User: The target is a Crp/Fnr family transcriptional regulator from Pseudomonadota.

Target sequence: MDFLRYTPTPFLGFLTDDQVARLKKAGHRRTLNDGQFIHSRGDTDPGISIIESGAAKAGIYGTDGEFILTSFLGPGHSFGEFTVFTQIPLSHDVSAVGPTSVIRIPSRTFLELGEAQPAYLSALMRATLMRSHILLEMLHAVRILPLVPRVAKFLLILTPPPPAKPRLRFKQTDLAATIGLSRASMNRALGKLEDLGFIERNYNFIEVLRLHEMHQWLQAEVGDY

Starting minibinder: MVNEEGYRAGLKYLKEKAKRFNNTKQKKYLREHVERKKEKFSEIVPNFDEYEKEFDEILELLK

Predicted complex (target, then binder):
């Protein structure tokens, strides 16, 4: 039940089909291959970008070249709105994960749509607030949770919701950096979760087994965090 | 001018990535992104001439 707290409703999920169609018509579609950049940290005019199909990852490259993930963006999710409304340059690199289609709506165009229909603005605010909640949960995990619960919580946050397969396709070194762990500590935590029957480790991905039971286990270990 | 600090910070970040990327695929994708960004800058930023050299330095690192 509470694992739905880690699966935020995307921006498009707060709009009617007609409103979604109008956004798509107002924007420009771009298709990307795995790893291609959509935007980079420091972009001053990214517009409002929406994942139509596929996925994107948002984060920053650290000094050792590891990618520190902040958000995984599935279909219907938006990004760039932070810069549109605050005029602070984009805070993250954003790149495609697998084959991806993105619709970019220019900043002025989106603001005009919102003036004409305030529902666009309220939908975006609701989506942004839900994403902010997830970021706070990640901050809590890094600062407070012990090793194994911390990794479990990140797996709950980063694993795609049904009907998608519950698989996490990241380099283990990037995931360790994201979670704030050494490679050795990450391996120990994954081993313990695997011994508990919650995950299966594969070369290219981690499959999350019994996602609801892992969430219940986490609550028992550290409370409702 | 209002965005001057932001433009310089963004280019600095891109330059640092360009120096660190060793993978051919990563370099290719970053180069393509920087080329697209340079083109957009030339259309939007009134004093683009002040940034063109920095873009060209980044692109050279990505060859």
């Amino acid at each position: 039940m509470d694992f739905l707290r880690y699966t935020p409703t995307p921006f498009l999920g707060f709009l009617t089909d007609d409103q979604v169609a109008r956004l798509k018509k107002a924007g420009h579609r771009r298709t990307l291959n795995d790893g291609q950049f959509i935007h980079s940290r420091g972009d001053t005019d990214p517009g409002i970008s929406i994942i139509e199909s596929g996925a994107a990852k948002a984060g920053i490259y650290g000094t050792d070249g590891e990618f520190i993930l902040t958000s995984f963006l599935g279909p219907g999710h938006s990004f760039g709105e932070f810069t549109v409304f605050t005029q602070i340059p984009l805070s993250h690199d954003v790149s495609a994960v697998g084959p991806t289609s993105v619709i970019r709506i220019p900043s002025r165009t989106f603001l005009e749509l919102g003036e004409a229909q305030p529902a666009y603005l309220s939908a975006l605010m609701r989506a942004t607030l839900m994403r902010s909640h997830i970021l706070l949960e990640m901050l809590h995990a890094v600062r407070i949770l012990p090793l194994v619960p911390r990794v479990a919580k990140f797996l709950l946050i980063l694993t795609p919701p049904p009907p998608a397969k519950p698989r996490l396709r990241f380099k283990q070194t990037d995931l360790a950096a994201t979670i704030g762990l050494s490679r050795a500590s990450m391996n120990r935590a994954l081993g313990k979760l695997e011994d508990l029957g919650f995950i299966e480790r594969n070369y290219n991905f981690i499959e999350v087994l019994r996602l609801h039971e892992m969430h219940q286990w986490l609550q028992a270990e550290v409370g409702d965090y | 001018m209002v965005n001057e600090e932001g433009y310089r910070a963004g280019l600095k970040y891109l330059k640092e990535k360009a120096k660190r990327f060793n993978n051919t695929k990563q370099k290719k994708y970053l180069r393509e992104h920087v080329e697209r960004k340079k083109e957009k800058f030339s259309e939007i930023v009134p004093n683009f001439d002040e940034y063109e050299k920095e873009f060209d330095e980044i692109l050279e690192l990505l060859k």

Reply: All structures and outcomes here are computed, with each verdict resting on how a predicted interface scores rather than on a measurement.

User: What does mutating the binder's Gly10 to Asn do?

Reply: It is predicted to boost binding. In the first helix, Gly10 only grazes the target's Arg41 and Gly42, whereas Asn rests against Gly42, plausibly filling space that glycine leaves empty. Other contacts shift too: the binder's Arg20 and Tyr29 gain hydrogen bonds to the target backbone, while its Tyr13 loses one. This design becomes the baseline.

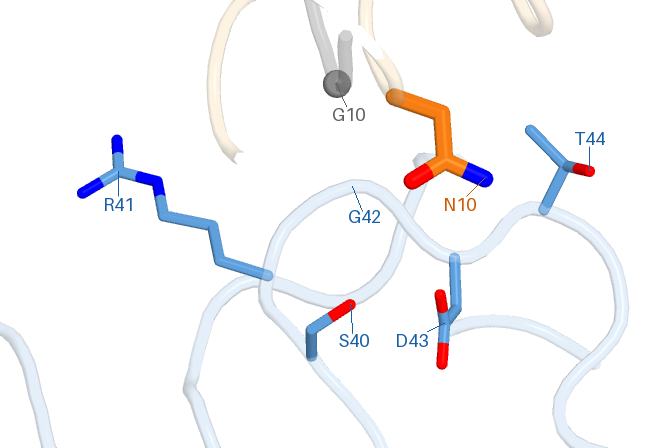
Gly10 to Asn near target residues Ser40 to Thr44, with the old side chain gray, the new one orange and the target blue. The close-ups each come from a single predicted structure, whose polar contacts are dashed; the text counts only contacts that most of the models share.

User: What about Tyr29 to Arg together with Leu30 to Met?

Reply: Predicted binding is greatly reduced. In the baseline's second helix, Tyr29 hydrogen-bonds to the backbone of the target's Asp34 and lies along Gly35, Gln36 and Phe37, while Leu30 also meets Phe37. The variant has no reliable placement on the target, and neither mutation can be blamed individually.

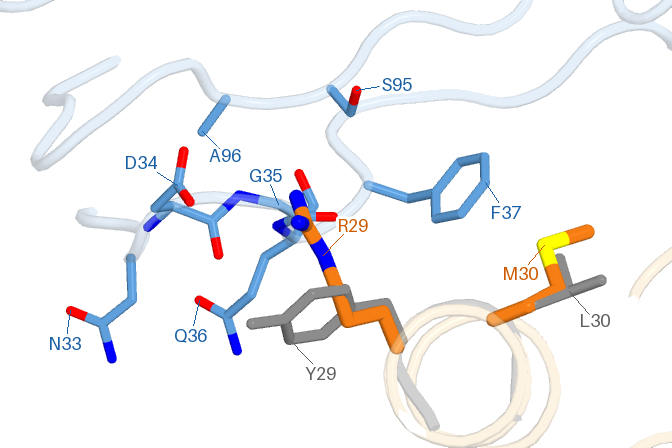
Tyr29 to Arg and Leu30 to Met, overlaid on the earlier pose near the target's Asp34 to Phe37.

User: And Leu30 to Ile on its own?

Reply: This design is predicted to bind far worse. Leucine sits against the target's Phe37, but with isoleucine the binding position becomes uncertain. Both are hydrophobic, so shape may matter: isoleucine branches closer to the backbone and suits helices somewhat less.

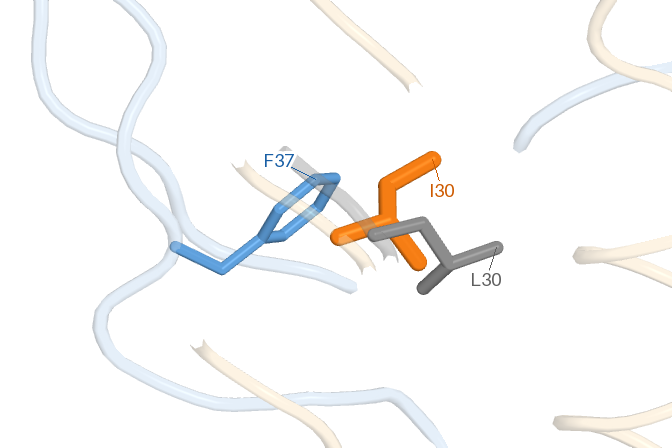
Leu30 to Ile beside the target's Phe37.

User: How does Lys17 to Gln fare?

Reply: It is inferior by the score. Lys17, in the first helix, forms a salt bridge with the target's Asp93. Glutamine offers only a neutral hydrogen bond there, probably a weaker partnership, and the binder's Arg20 also loses its bond to the backbone of the target's Tyr61.

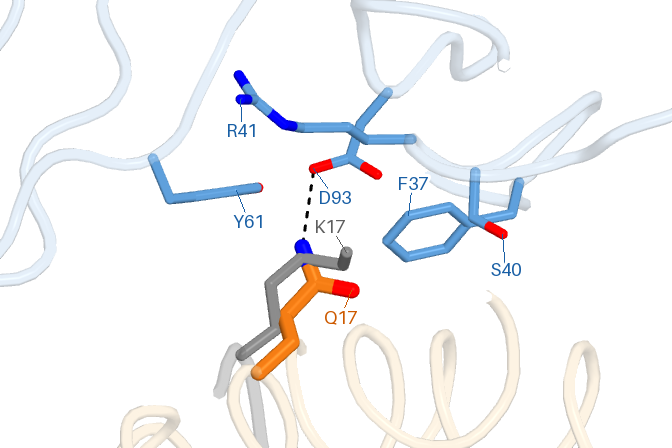
Lys17 to Gln near the target's Phe37, Tyr61 and Asp93.

User: What happens with His33 to Tyr?

Reply: The mutation is predicted to diminish binding. From the second helix, His33 touches the target's Phe37, His39 and Ser40 and hydrogen-bonds to Ser40. Tyrosine yields no dependable pose, perhaps because its larger ring cannot reproduce that fit.

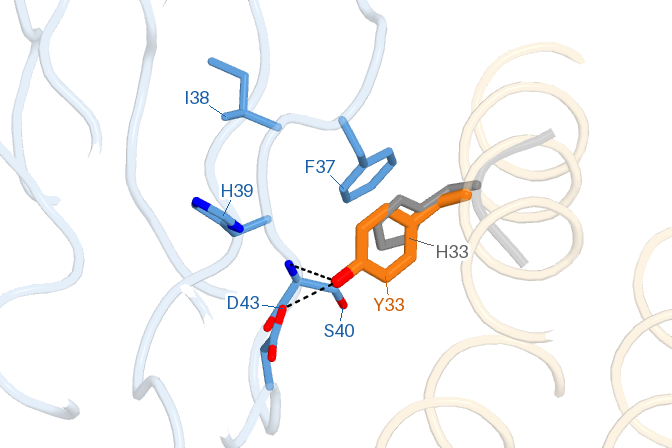
His33 to Tyr beside the target's Phe37, His39 and Ser40.

User: And His33 to Ser?

Reply: Predicted binding is sharply reduced, again without a trustworthy pose. Serine can form hydrogen bonds but is probably too short to cover the target's loop from Phe37 to Ser40. Together, the two variants suggest that histidine supplies both the size and the polarity this spot needs.

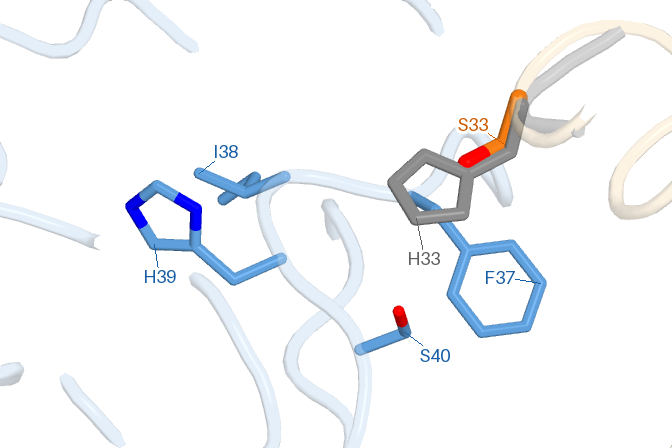
His33 to Ser, overlaid on the earlier pose near the target's Phe37 to Ser40.

User: What does Arg20 to Ile do?

Reply: It is predicted to bind better. Arg20, in the first helix, hydrogen-bonds to the backbone of the target's Tyr61, whereas isoleucine merely brushes Gly62, Thr63, Asp64 and Gly65. That exchange does not readily explain the gain, though it suggests the hydrogen bond is dispensable. Ile20 joins Asn10 in the baseline.

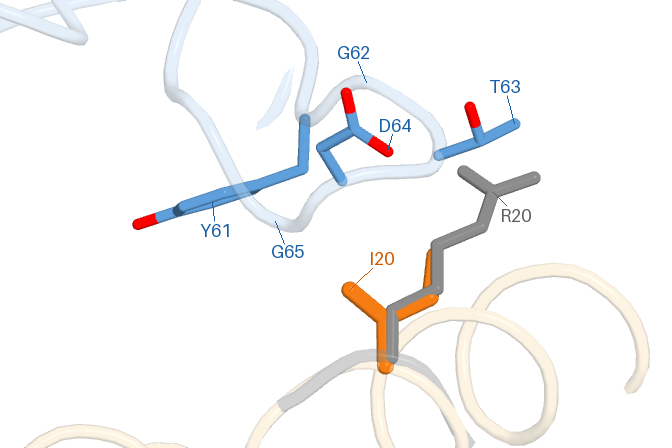
Arg20 to Ile near the target's Tyr61 to Gly65.

User: How about Tyr29 to Phe?

Reply: Predicted binding is essentially unchanged. Removing the hydroxyl costs the contact with the target's Asp34, including the backbone hydrogen bond, but the ring still lies along Gly35, Gln36 and Phe37. That bond seems to contribute little. The baseline keeps Tyr29.

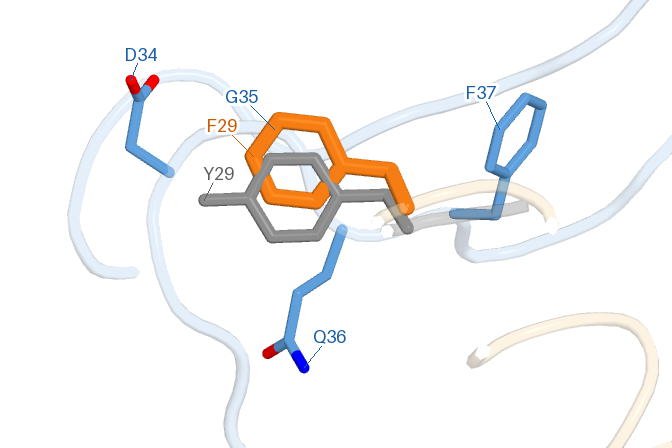
Tyr29 to Phe along the target's Asp34 to Phe37.

User: And Lys17 to Arg?

Reply: This is predicted to diminish binding. Arginine keeps lysine's salt bridge to the target's Asp93 and its contact with Tyr61, and even adds a hydrogen bond to the backbone of Arg41. The contacts do not account for the loss. Since glutamine also scores below lysine, the site may favor a positive charge on a slim side chain.

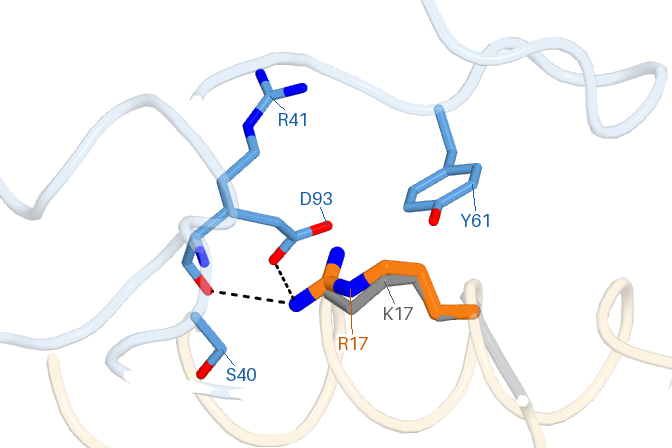
Lys17 to Arg near the target's Arg41, Tyr61 and Asp93.

User: What comes of Gln26 to Val?

Reply: The design is far inferior by the score. Gln26, in the second helix, only skims the target's Tyr61 and Gly65, yet valine leaves the binder without a convincing placement. Such light contact cannot explain so large a drop; valine's poor helix propensity is one possible cause.

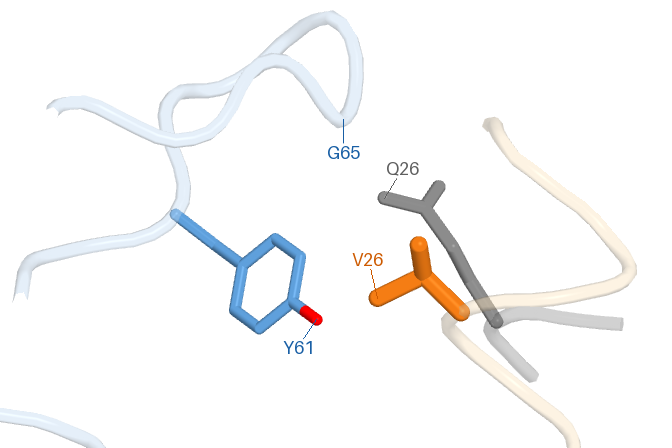
Gln26 to Val near the target's Tyr61 and Gly65.

User: What about Tyr29 to Asn?

Reply: Predicted binding is improved. Asparagine stays against the target's Gly35, Gln36 and Phe37, and the backbone hydrogen bond moves from Asp34 to Gly35. Elsewhere, the binder's Lys25 gains a salt bridge with the target's Asp34, its Lys17 reaches the target's Phe37, and its Lys40 no longer sits near the target's like-charged Arg104. A smaller polar residue may let the helix settle more favorably than either ring does. Asn29 enters the baseline.

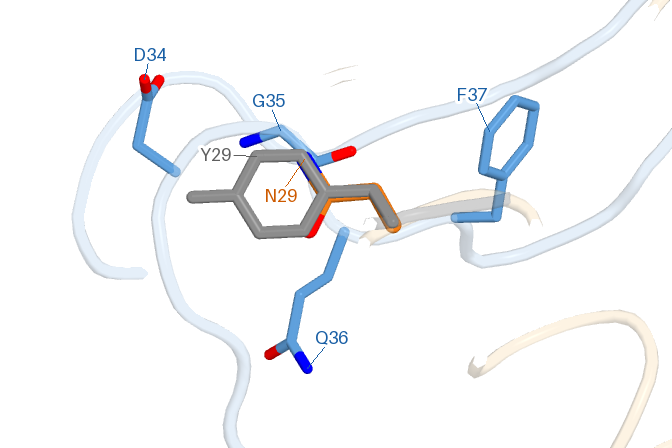
Tyr29 to Asn along the target's Asp34 to Phe37.

User: How does Tyr13 to Phe do?

Reply: It is predicted to bind much worse. Tyr13, in the first helix, rests on the target's Arg41 and Gly42, while the phenylalanine variant has no well-defined pose. Only a hydroxyl is removed, and it makes no hydrogen bond to the target in this baseline, so the contacts leave the drop unexplained.

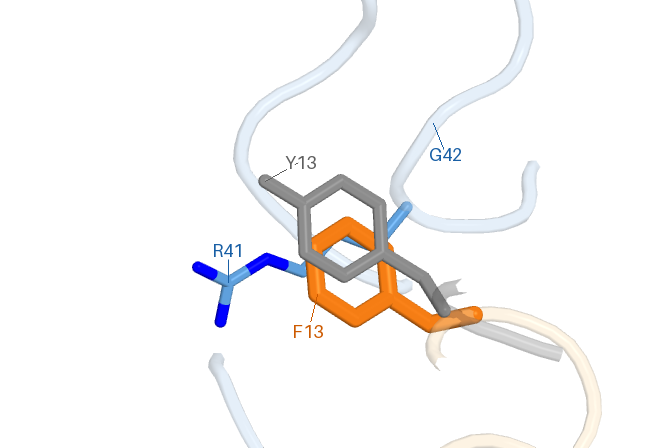
Tyr13 to Phe beside the target's Arg41 and Gly42.

User: What about Gly6 to Gln together with Lys40 to Glu?

Reply: The pair is superior by the score. In the first helix, Gly6 hardly reaches the target's Gly42 and Thr44, whereas glutamine leans on Pro89 and should also favor a helix more than glycine does. Position 40, in the second helix, has no consistent target contact before or after, although reversing its charge could act at a distance. The contributions cannot be separated, and both mutations join the baseline.

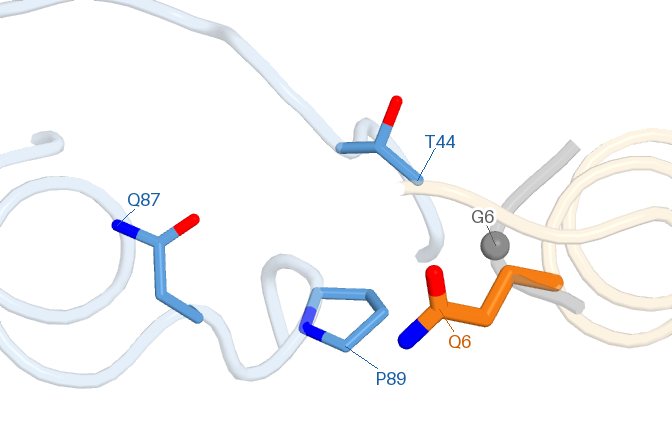
Gly6 to Gln near the target's Thr44, Gln87 and Pro89.

User: And Asn10 to Arg with Glu32 to Gln?

Reply: Together they are predicted to diminish binding. Arg10 keeps the contact with the target's Gly42 and adds a salt bridge to Asp43. In the second helix, Gln32 trades glutamate's salt bridge with the target's Arg30 for a hydrogen bond to Gln36. The lost charge pair may outweigh the new one, or arginine may suit position 10 poorly; this design cannot tell which.

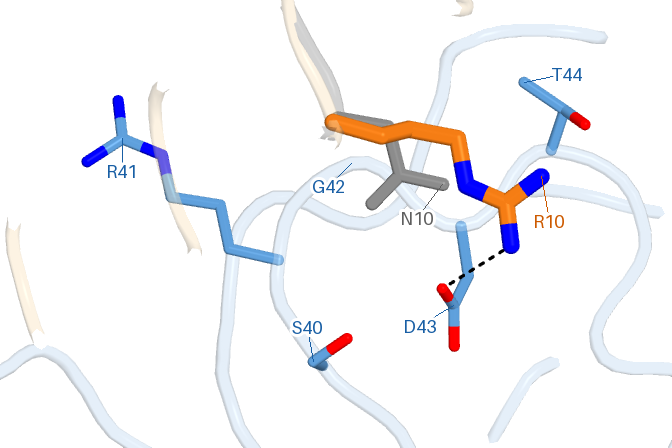
Asn10 to Arg near the target's Gly42 and Asp43.

User: What does Tyr13 to Phe do in the current baseline?

Reply: Predicted binding is about the same this time. Phenylalanine rests on the target's Arg41 and Gly42 just as tyrosine does. With Gln6 and Glu40 present, the binder may tolerate the change better, or the earlier drop may reflect an unsteady prediction. Tyr13 stays.

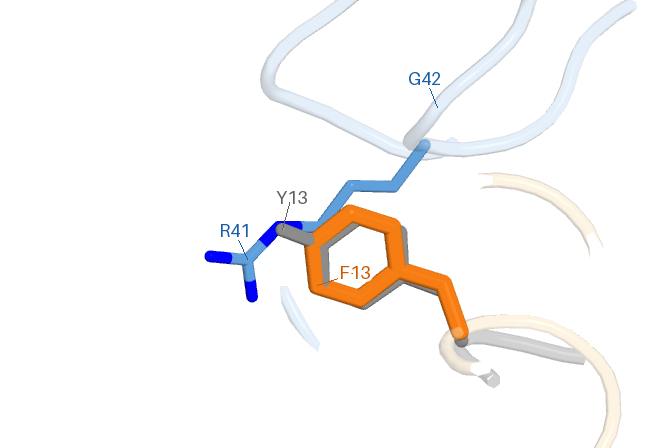
Tyr13 to Phe against the target's Arg41 and Gly42.

User: And Leu30 to Ile in this baseline?

Reply: It is predicted to bind worse. Isoleucine still meets the target's Phe37, but the binder's Phe21 loses its own contact with that ring. The binder's Lys17 also parts from the target's Tyr61, and its Lys25 loses the salt bridge to the target's Asp34. Leucine's shape seems to help keep these neighbors in place.

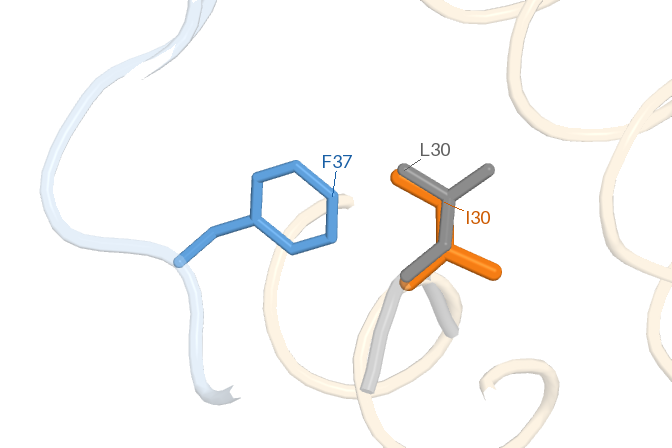
Leu30 to Ile against the target's Phe37.

User: What about Ala9 to Gln?

Reply: Predicted binding is effectively unchanged. Neither residue at this first-helix position touches the target consistently, which fits the neutral result. The baseline keeps Ala9.

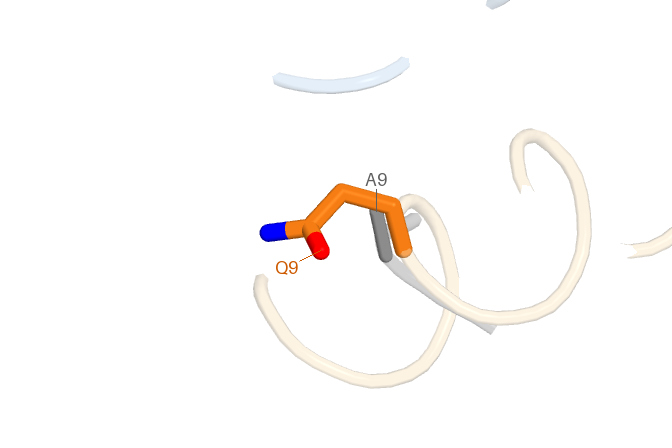
Ala9 to Gln, with no target residue close enough to be drawn.

User: Which design is best overall?

Reply: It is the one carrying Gly6 to Gln, Gly10 to Asn, Arg20 to Ile, Tyr29 to Asn and Lys40 to Glu. It is predicted to bind far better than the starting design, with a confidently modelled interface.

Final sequence: MVNEEQYRANLKYLKEKAKIFNNTKQKKNLREHVERKKEEFSEIVPNFDEYEKEFDEILELLK

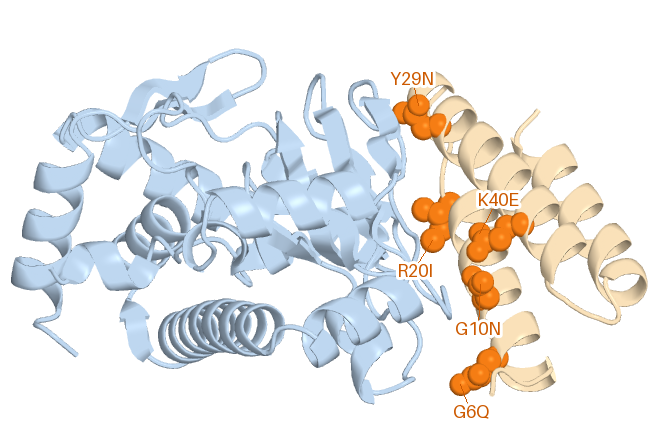
The final complex, with the target pale blue, the binder pale orange and side chains that differ from the start as orange spheres.

User: What does this target want from a binder?

Reply: The predictions favor surrounding the target's Phe37 with the binder's Lys17, Phe21, Leu30 and His33. Shape appears to matter: leucine is preferred at 30, histidine at 33, where it also hydrogen-bonds to the target's Ser40, and lysine at 17, where it pairs with the target's Asp93. The binder's Lys25, Glu32 and Lys37 form further salt bridges with the target's Asp34, Arg30 and Asp43, respectively, though none is tested alone.

Along the target's loops, the predictions favor asparagine at binder position 10 against Gly42 and at 29 against Gly35, with an aromatic ring at 13 over Arg41, tyrosine being the safer choice. Isoleucine at 20 lies against the target's Thr63, while Gln6 and Glu40 are supported only as a pair.

They disfavor valine at 26, isoleucine at 30, tyrosine or serine at 33, and glutamine or arginine at 17, as well as the combinations of Arg29 with Met30 and Arg10 with Gln32. An extra hydrogen bond or salt bridge is no guarantee of better predicted binding.